Student: The target is a phycobilisome protein from Pleurocapsales, possibly one domain of it: MVVYFDRVKQISSKAYQMQKSTGLDFEECVEILEAIRKEVGDFCFWGANERLYKLILGYRQEGYPPRRAAFKALQDFYCQN
The binder is a nanobody, which starts as: QVQLVESGGGLVQPGGSLRLSCVASGFTVSSYIMNWFRQAPGKEREFVAGVFGNSGSTYYADSVKGRFTVSRDDAKNTVYLQMNSLKPEDTGVYYCKRAGFEPEEYLWGQGTQVTVSS

Structure prediction before any mutation:
Amino acid sequence: MVVYFDRVKQISSKAYQMQKSTGLDFEECVEILEAIRKEVGDFCFWGANERLYKLILGYRQEGYPPRRAAFKALQDFYCQN
Amino acid sequence: QVQLVESGGGLVQPGGSLRLSCVASGFTVSSYIMNWFRQAPGKEREFVAGVFGNSGSTYYADSVKGRFTVSRDDAKNTVYLQMNSLKPEDTGVYYCKRAGFEPEEYLWGQGTQVTVSS
């Protein structure tokens, strides 16, 4: 229960931050952030930041679905030195 | 103390195979994104392959897709790189890297030499 509640609070806070950064709909930001957390895990998830969100926005503007945009943006982010 | 130790490099003929290992100490590999990079003499390090922490999903540089496979054994806290159909251009020092969103999370291994030559 506590772990689940903490994760929900974490997603909502991050989604608000992402929405302010990208202008994407709040529910879409939640969907994207859940996809990110599923891929990277809780330890890395807290580091998600505006650099990643701008990569995601770029892929969303190219027409990629939310989960695929998240995955491609993660790949681009982690291919850097 | 946290560290990454690569092994399994060597000299191999074109078309051959090698399997690299990266043993992690002081942290759990499944909590991070783990990548392989390589560096040829006089060149910048370049991305090769990676595996996401929670999901275990893998991703590859275009130059190695279909030939290399990255995998992870959580029980041994080890990341592997299976390299098949090796080419001379695959020659270089291969590094295991712990990745994250912040540079403070980054950790590099010492590297292991792979040489593909007739």
């Amino acid at each position: 229960m506590v772990v689940y509640f903490d994760r929900v609070k974490q997603i909502s806070s991050k989604a608000y931050q992402m929405q302010k950064s990208t202008g994407l709909d709040f529910e879409e930001c939640v969907e994207i952030l859940e996809a990110i957390r599923k891929e990277v895990g809780d330890f890395c998830f807290w580091g998600a930041n505006e650099r990643l969100y701008k990569l995601i926005l770029g892929y969303r503007q190219e027409g990629y679905p939310p989960r695929r945009a998240a995955f491609k943006a993660l790949q681009d982010f982690y291919c850097q030195n | 103390q946290v560290q990454l130790v690569e092994s399994g490099g060597g000299l191999v003929q074109p078309g051959g195979s090698l399997r690299l290992s990266c043993v992690a100490s002081g942290f759990t590999v499944s909590s991070y994104i783990m990548n392989w990079f390589r560096q040829a003499p006089g060149k910048e390090r370049e991305f090769v392959a990676g595996v996401f922490g929670n999901s275990g999903s893998t991703y590859y540089a275009d130059s190695v897709k279909g030939r290399f496979t990255v995998s992870r054994d959580d029980a041994k806290n080890t990341v592997y790189l299976q390299m098949n159909s090796l080419k001379p251009e695959d020659t270089g020092v291969y590094y295991c890297k712990r990745a994250g969103f912040e540079p403070e999370e980054y950790l590099w291994g010492q590297g292991t030499q792979v040489t593909v030559s007739s």
Structures and binding effects alike are judged in silico, from a model's view of the interface, and nothing here is measured. The first mutant pairs K97->H with Y106->H, both in CDR3. K97 lightly touches the target's Q80 and N81, and Y106 only N81. Does this variant outperform the starting design at binding?

Tutor: No, it is predicted to underperform, so the start remains the current lead. The model finds no reliable placement for either histidine. Such light contacts don't explain the loss, and the pair can't be separated.

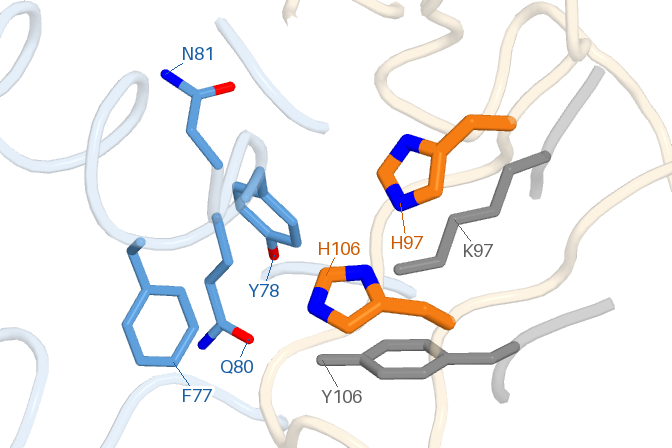
K97->H and Y106->H, drawn with the target's F77, Y78, Q80 and N81; the old side chains are gray, the new ones orange and the target's residues blue. In every panel, a dashed line is a polar contact in that particular model; some don't hold up in repeat predictions, and the text doesn't count them.

Student: Next is T58->S in CDR2, where T58 has no steady contact with the target. Does it push the affinity of the binder up or down?

Tutor: Neither direction, by the model's estimate, and the lead stays put. Serine is a slightly smaller hydroxyl residue, and at a position that doesn't engage the target, so small a change probably has little to act on.

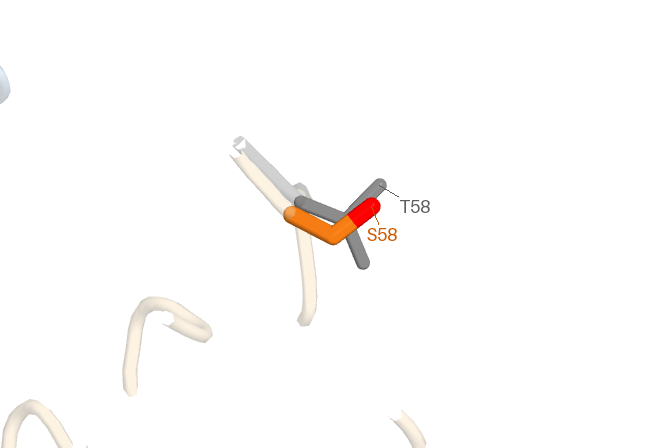
T58->S in CDR2, with no target residue close enough to be drawn.

Student: Now G53->W and N54->G, neighbours in CDR2. G53 grazes the target's E39 and V40. N54 does more: its side chain hydrogen-bonds to the backbone of K38, it rests against K38, V40 and G41, and its backbone pairs with that of E39. How does the double mutant affect recognition of the target?

Tutor: Recognition suffers in the prediction, so the lead is unchanged. Neither new residue is placed with confidence. Glycine has no side chain to replace N54's contacts, which may contribute, but the tryptophan arrived with it and could be at fault too.

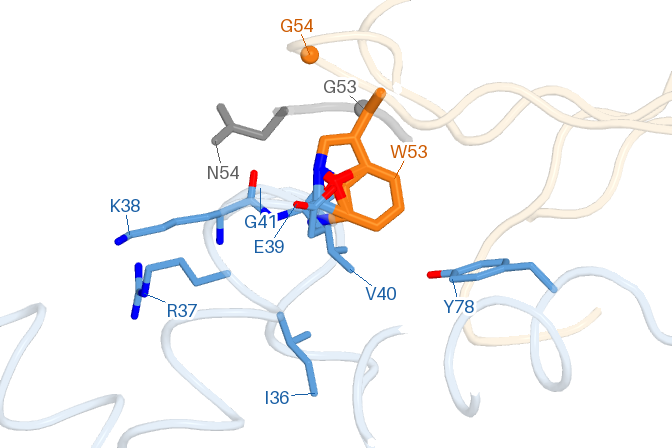
G53->W and N54->G beside the target's K38, E39, V40 and G41.

Student: Y32->I is in CDR1, where Y32 has only a slight contact with the target's C44. What's the effect on binding?

Tutor: Neutral, as predicted, and the lead carries on without it. The isoleucine has no dependable pose. With so little contact to begin with, swapping the aromatic ring for a greasy aliphatic chain probably costs little here.

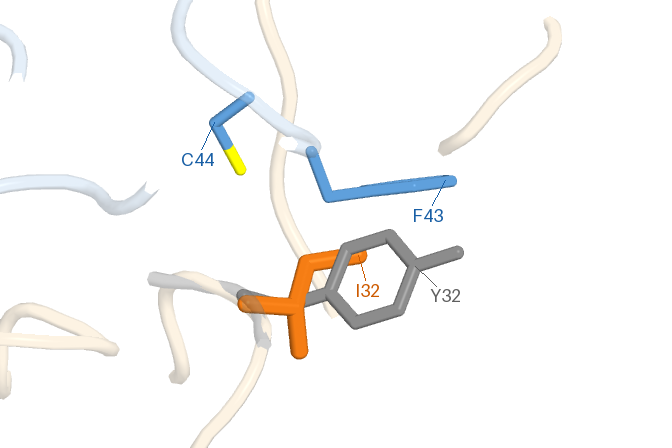
Y32->I in CDR1, near the target's F43 and C44.

Student: Another double mutant: N54->G with S55->R. You've covered N54's contacts. S55 pairs backbone to backbone with the target's E39, and also hydrogen-bonds to and packs against that residue. Does this one outperform the lead?

Tutor: No, the model expects it to underperform, and the lead stands. Neither replacement is confidently placed. A positive arginine near the acidic E39 might sound attractive, but any such attraction evidently doesn't make up for what the pair loses. Which mutation does the harm is unresolved.

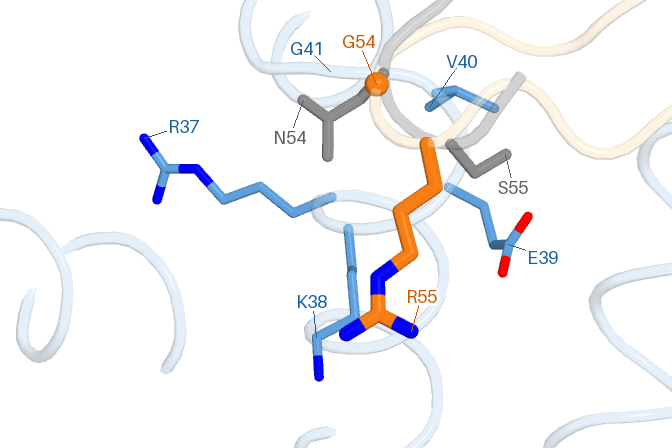
N54->G and S55->R, with the target's K38, E39, V40 and G41.

Student: What about F52->R with F101->I? F52, in CDR2, lies on the target's F71, L74 and Y78. F101, in CDR3, reaches C44, G47, A48, L52, L74, F77 and Y78. Is affinity pushed up or down?

Tutor: Down, according to the prediction, so neither mutation is kept. No trustworthy pose emerges. Arginine brings charge to a largely greasy patch, and isoleucine is smaller than phenylalanine and lacks its ring. Either could hurt, and this mutant can't say which does.

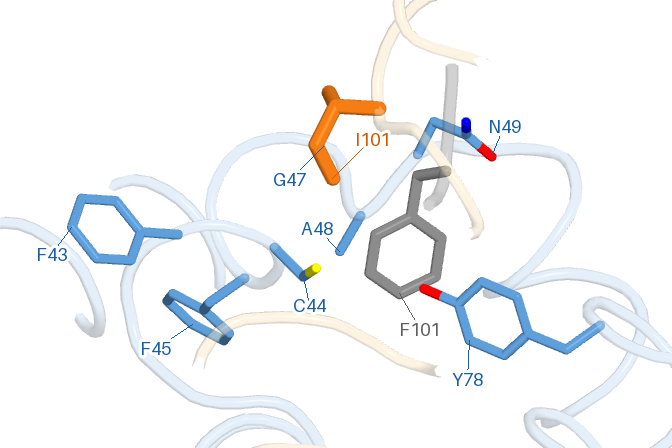
F101->I, the variant laid onto the earlier design's pose, near the target's C44, G47, A48 and Y78.

Student: G53->D comes alone this time, replacing the glycine that just grazes the target's E39 and V40. How does it change recognition?

Tutor: Recognition improves in the model, and this becomes the current lead. D53 packs on V40 and hydrogen-bonds to the backbone of G41. Nearby, N54 gains a hydrogen bond to the backbone of R37, though F101 loses its packing on L74. A likely reason is that aspartate supplies a polar side chain where glycine had none.

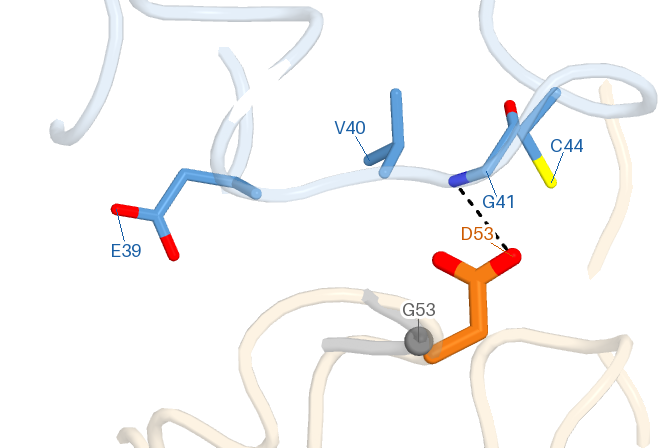
G53->D in CDR2, with the target's E39, V40, G41 and C44.

Student: On that lead, F52->I is joined by A99->V in CDR3. F52 now packs on the target's E39, V40, F71 and L74, while A99 sits on Y78. The effect?

Tutor: Negative, and strongly so in the prediction; the G53->D design remains the lead. Neither new residue gets a confident pose. Both swaps keep greasy side chains, so the contacts don't explain the size of the drop.

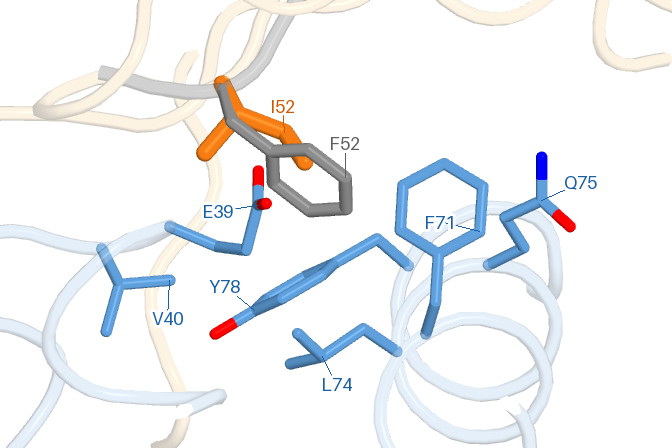
F52->I in CDR2, with the target's E39, V40, F71, L74 and Y78.

Student: F52->I returns, now with I33->G in CDR1. I33 packs on the target's V40, C44 and Y78, and F52 is as before. Does this pairing outperform the lead?

Tutor: Yes, it is predicted to outperform, and both mutations go forward. G33 barely meets Y78, while I52 packs on E39, L74 and Y78. D53 now hydrogen-bonds to Y78 instead of the backbone of G41, and Y32 packs on C44. Perhaps two smaller side chains give the loops room to resettle, but the credit belongs to the pair.

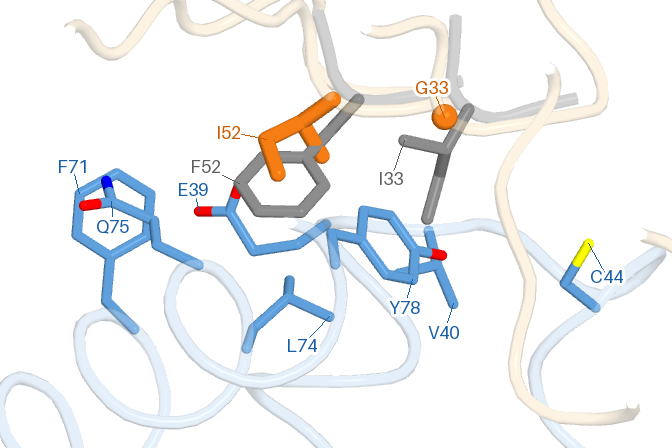
F52->I and I33->G, with the target's E39, V40, C44, L74 and Y78.

Student: Back to CDR1 for Y32->R. In this lead, Y32 packs on the target's F43 and C44. Would arginine push affinity up or down?

Tutor: Down, and by a wide margin in the model, so Y32 stays. The arginine has no settled position. It probably trades a useful aromatic surface for a charge beside F43. Isoleucine's neutral result came when Y32 had much less contact, so the two results needn't conflict.

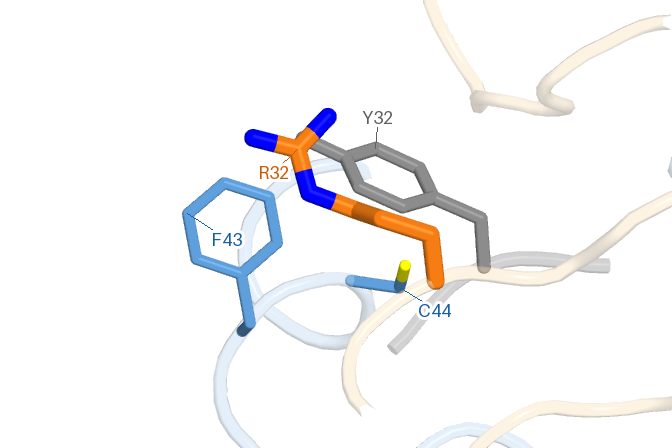
Y32->R in CDR1, beside the target's F43 and C44.

Student: N54->K is next. N54 still hydrogen-bonds to the backbone of the target's K38, pairs by backbone with E39, and packs on V40 and G41. How does lysine affect recognition?

Tutor: Recognition improves, the model predicts, and K54 joins the lead. The bond to K38 goes, but the backbone pairing and the packing on V40 and G41 remain. Lysine's positive charge may suit the neighbourhood of acidic E39, although no direct contact between those charges appears.

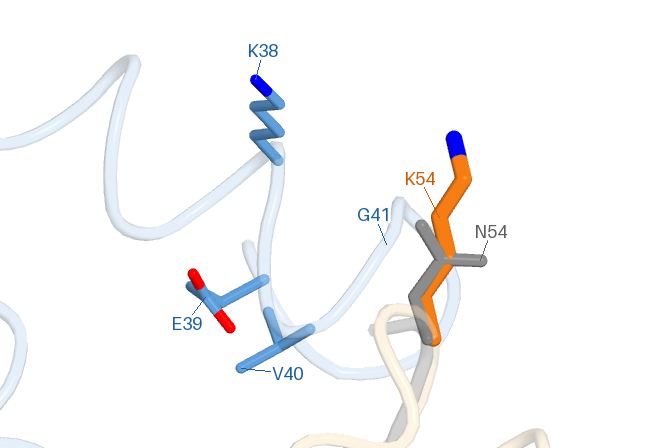
N54->K in CDR2, with the target's K38, E39, V40 and G41.

Student: E105->D, in CDR3, shortens an acidic residue that only brushes the target's C44. What's the effect?

Tutor: Positive, on the model's reckoning, so D105 is carried forward. Its contact with C44 is as slight as before. The charge is the same and the side chain shorter, but the contacts offer no explanation for the gain.

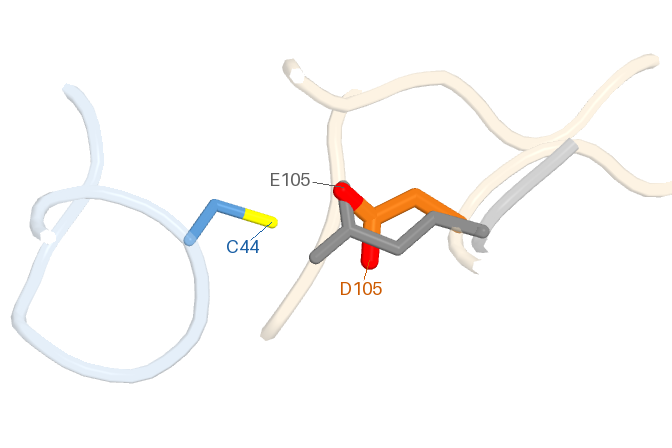
E105->D in CDR3, near the target's C44.

Student: A99->V is back, this time with Y106->M. A99 packs on the target's Y78, and Y106 on N81. Does the double mutant outperform the lead?

Tutor: Yes, it is expected to outperform, and both changes are kept. V99 still packs on Y78, M106 has no steady contact, and F101 gains packing on F45. K97's side chain now hydrogen-bonds to the backbone of Q80 rather than N81. Valine's extra greasy bulk may suit Y78, but its share of the gain can't be isolated.

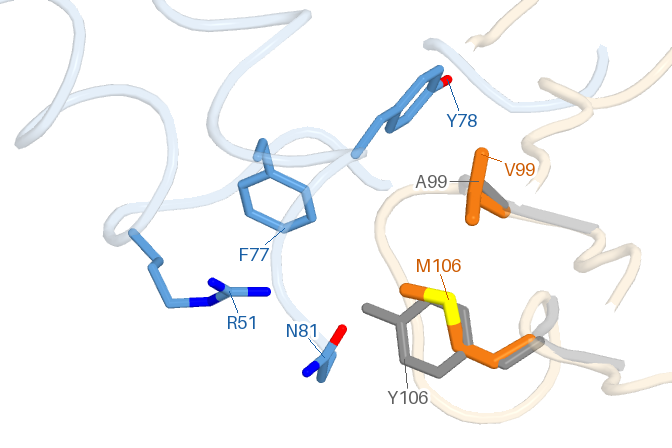
A99->V and Y106->M in CDR3, with the target's F77, Y78 and N81.

Student: Y59->N, in CDR2, replaces a tyrosine that packs on the target's Q75 and C79. Does affinity go up or down?

Tutor: Down, far down in the prediction, and Y59 is retained. The asparagine has no confident pose. It is smaller and has no aromatic ring, so it probably can't cover the same surface.

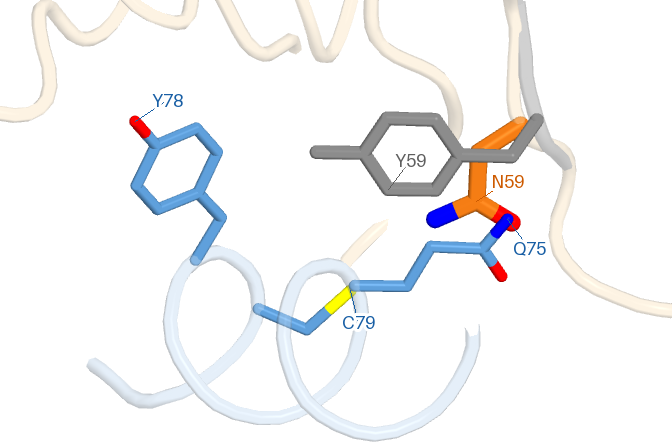
Y59->N, the variant laid onto the earlier design's pose, with the target's Q75, Y78 and C79.

Student: This one restores two starting residues, G33->I and D53->G. G33 barely touches the target's Y78, while D53 packs on V40 and Y78 and hydrogen-bonds to Y78. What happens to recognition?

Tutor: Recognition suffers badly in the model, so G33 and D53 stay. No reliable pose is found. Losing aspartate's side chain, and with it the hydrogen bond to Y78, is a plausible cause, but the bulkier residue at 33 may share the blame.

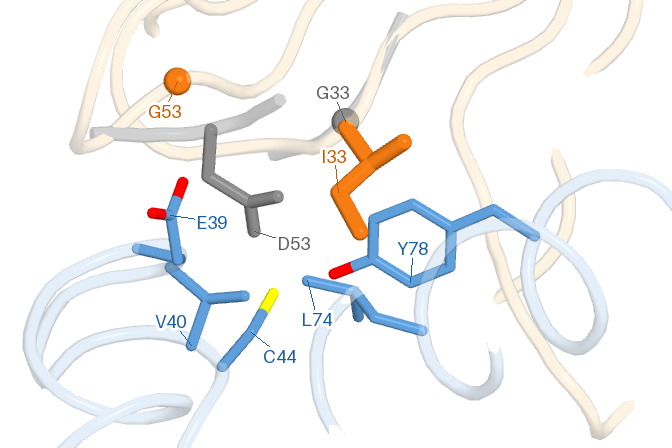
D53->G and G33->I, the variant laid onto the earlier design's pose, with the target's E39, V40, C44, L74 and Y78.

Student: G100->F puts a large ring in CDR3, where G100 lightly touches the target's C44, F77 and Y78. The effect?

Tutor: Negative, with a large predicted loss, and the lead keeps G100. F100 only skims N81. Meanwhile S31 loses its packing on F43, Y32 on C44 and F37 on C79. The likely problem is bulk, which this tight spot seems unable to absorb without shifting its neighbours.

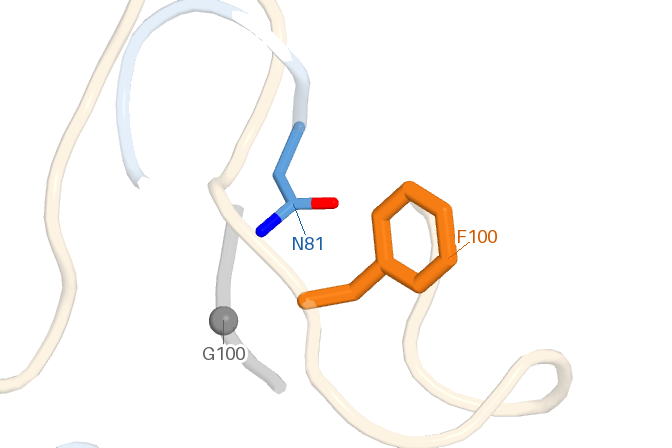
G100->F, the old binder laid onto the new pose, with the target's N81.

Student: K54->G tests position 54 by itself. K54 pairs by backbone with the target's E39 and packs on V40 and G41. Does glycine outperform it?

Tutor: No, it is predicted to underperform by a large margin, so K54 remains. The glycine is not confidently placed. Without a side chain it can offer neither lysine's packing nor its charge, which probably matters here.

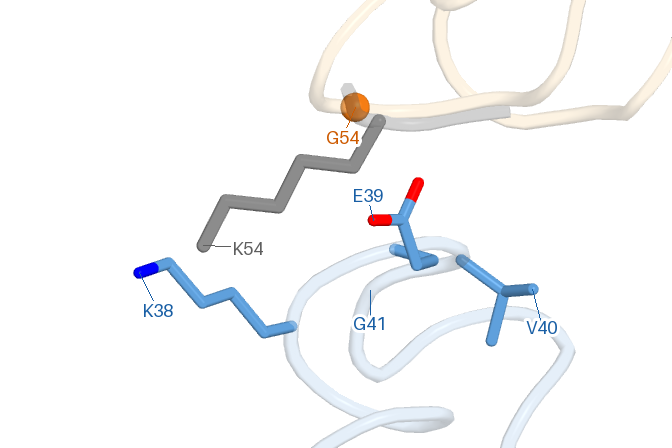
K54->G, the variant laid onto the earlier design's pose, with the target's K38, E39, V40 and G41.

Student: And S55->V? S55 pairs by backbone with the target's E39, and hydrogen-bonds to and packs on it as well. Is affinity pushed up or down?

Tutor: Down, again heavily in the prediction, and S55 stays. Valine gets no dependable pose. Its side chain can't hydrogen-bond, a likely handicap opposite a charged glutamate.

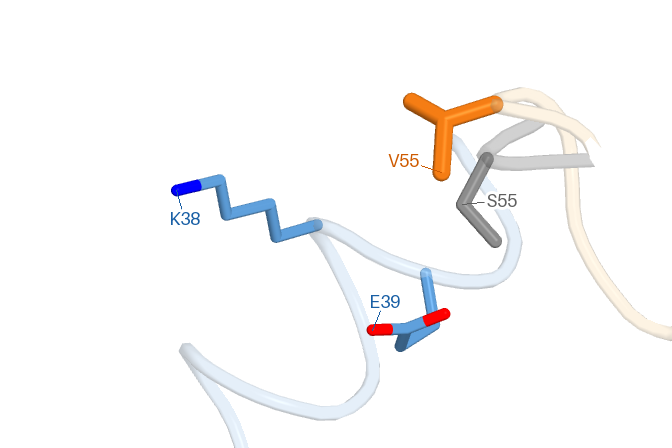
S55->V, the variant laid onto the earlier design's pose, with the target's K38 and E39.

Student: So which design is the overall best?

Tutor: The lead that came out of A99->V with Y106->M, predicted to bind far better than the start. It carries I33->G, F52->I, G53->D, N54->K, A99->V, E105->D and Y106->M: QVQLVESGGGLVQPGGSLRLSCVASGFTVSSYGMNWFRQAPGKEREFVAGVIDKSGSTYYADSVKGRFTVSRDDAKNTVYLQMNSLKPEDTGVYYCKRVGFEPEDMLWGQGTQVTVSS

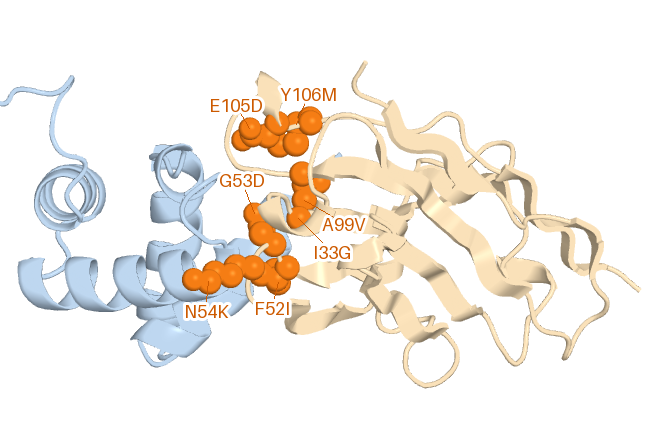
The whole final complex, target pale blue and binder pale orange, with the side chains that differ from the start as orange spheres.

Student: What does this target want from a binder, then?

Tutor: The predictions favor a greasy, aromatic CDR3 tip: F101 fills a pocket lined by C44, A48, L52, F77 and Y78, though it was only tested alongside another change. Next to it, keep G100 small. Around the target's E39, they favor a small hydroxyl residue at 55 and a real side chain at 54, with lysine ahead of asparagine and glycine poor. Aspartate suits 53, near V40 and Y78.

Keep aromatic rings at 59, against Q75 and C79, and at 32, against F43 and C44, where arginine looks harmful. Isoleucine at 52 and valine at 99 depend on context: they fail together in one background, yet each appears in a better design with a different partner. Avoid stripping side chains from the E39 edge, adding bulk at 100, or putting charge beside F43.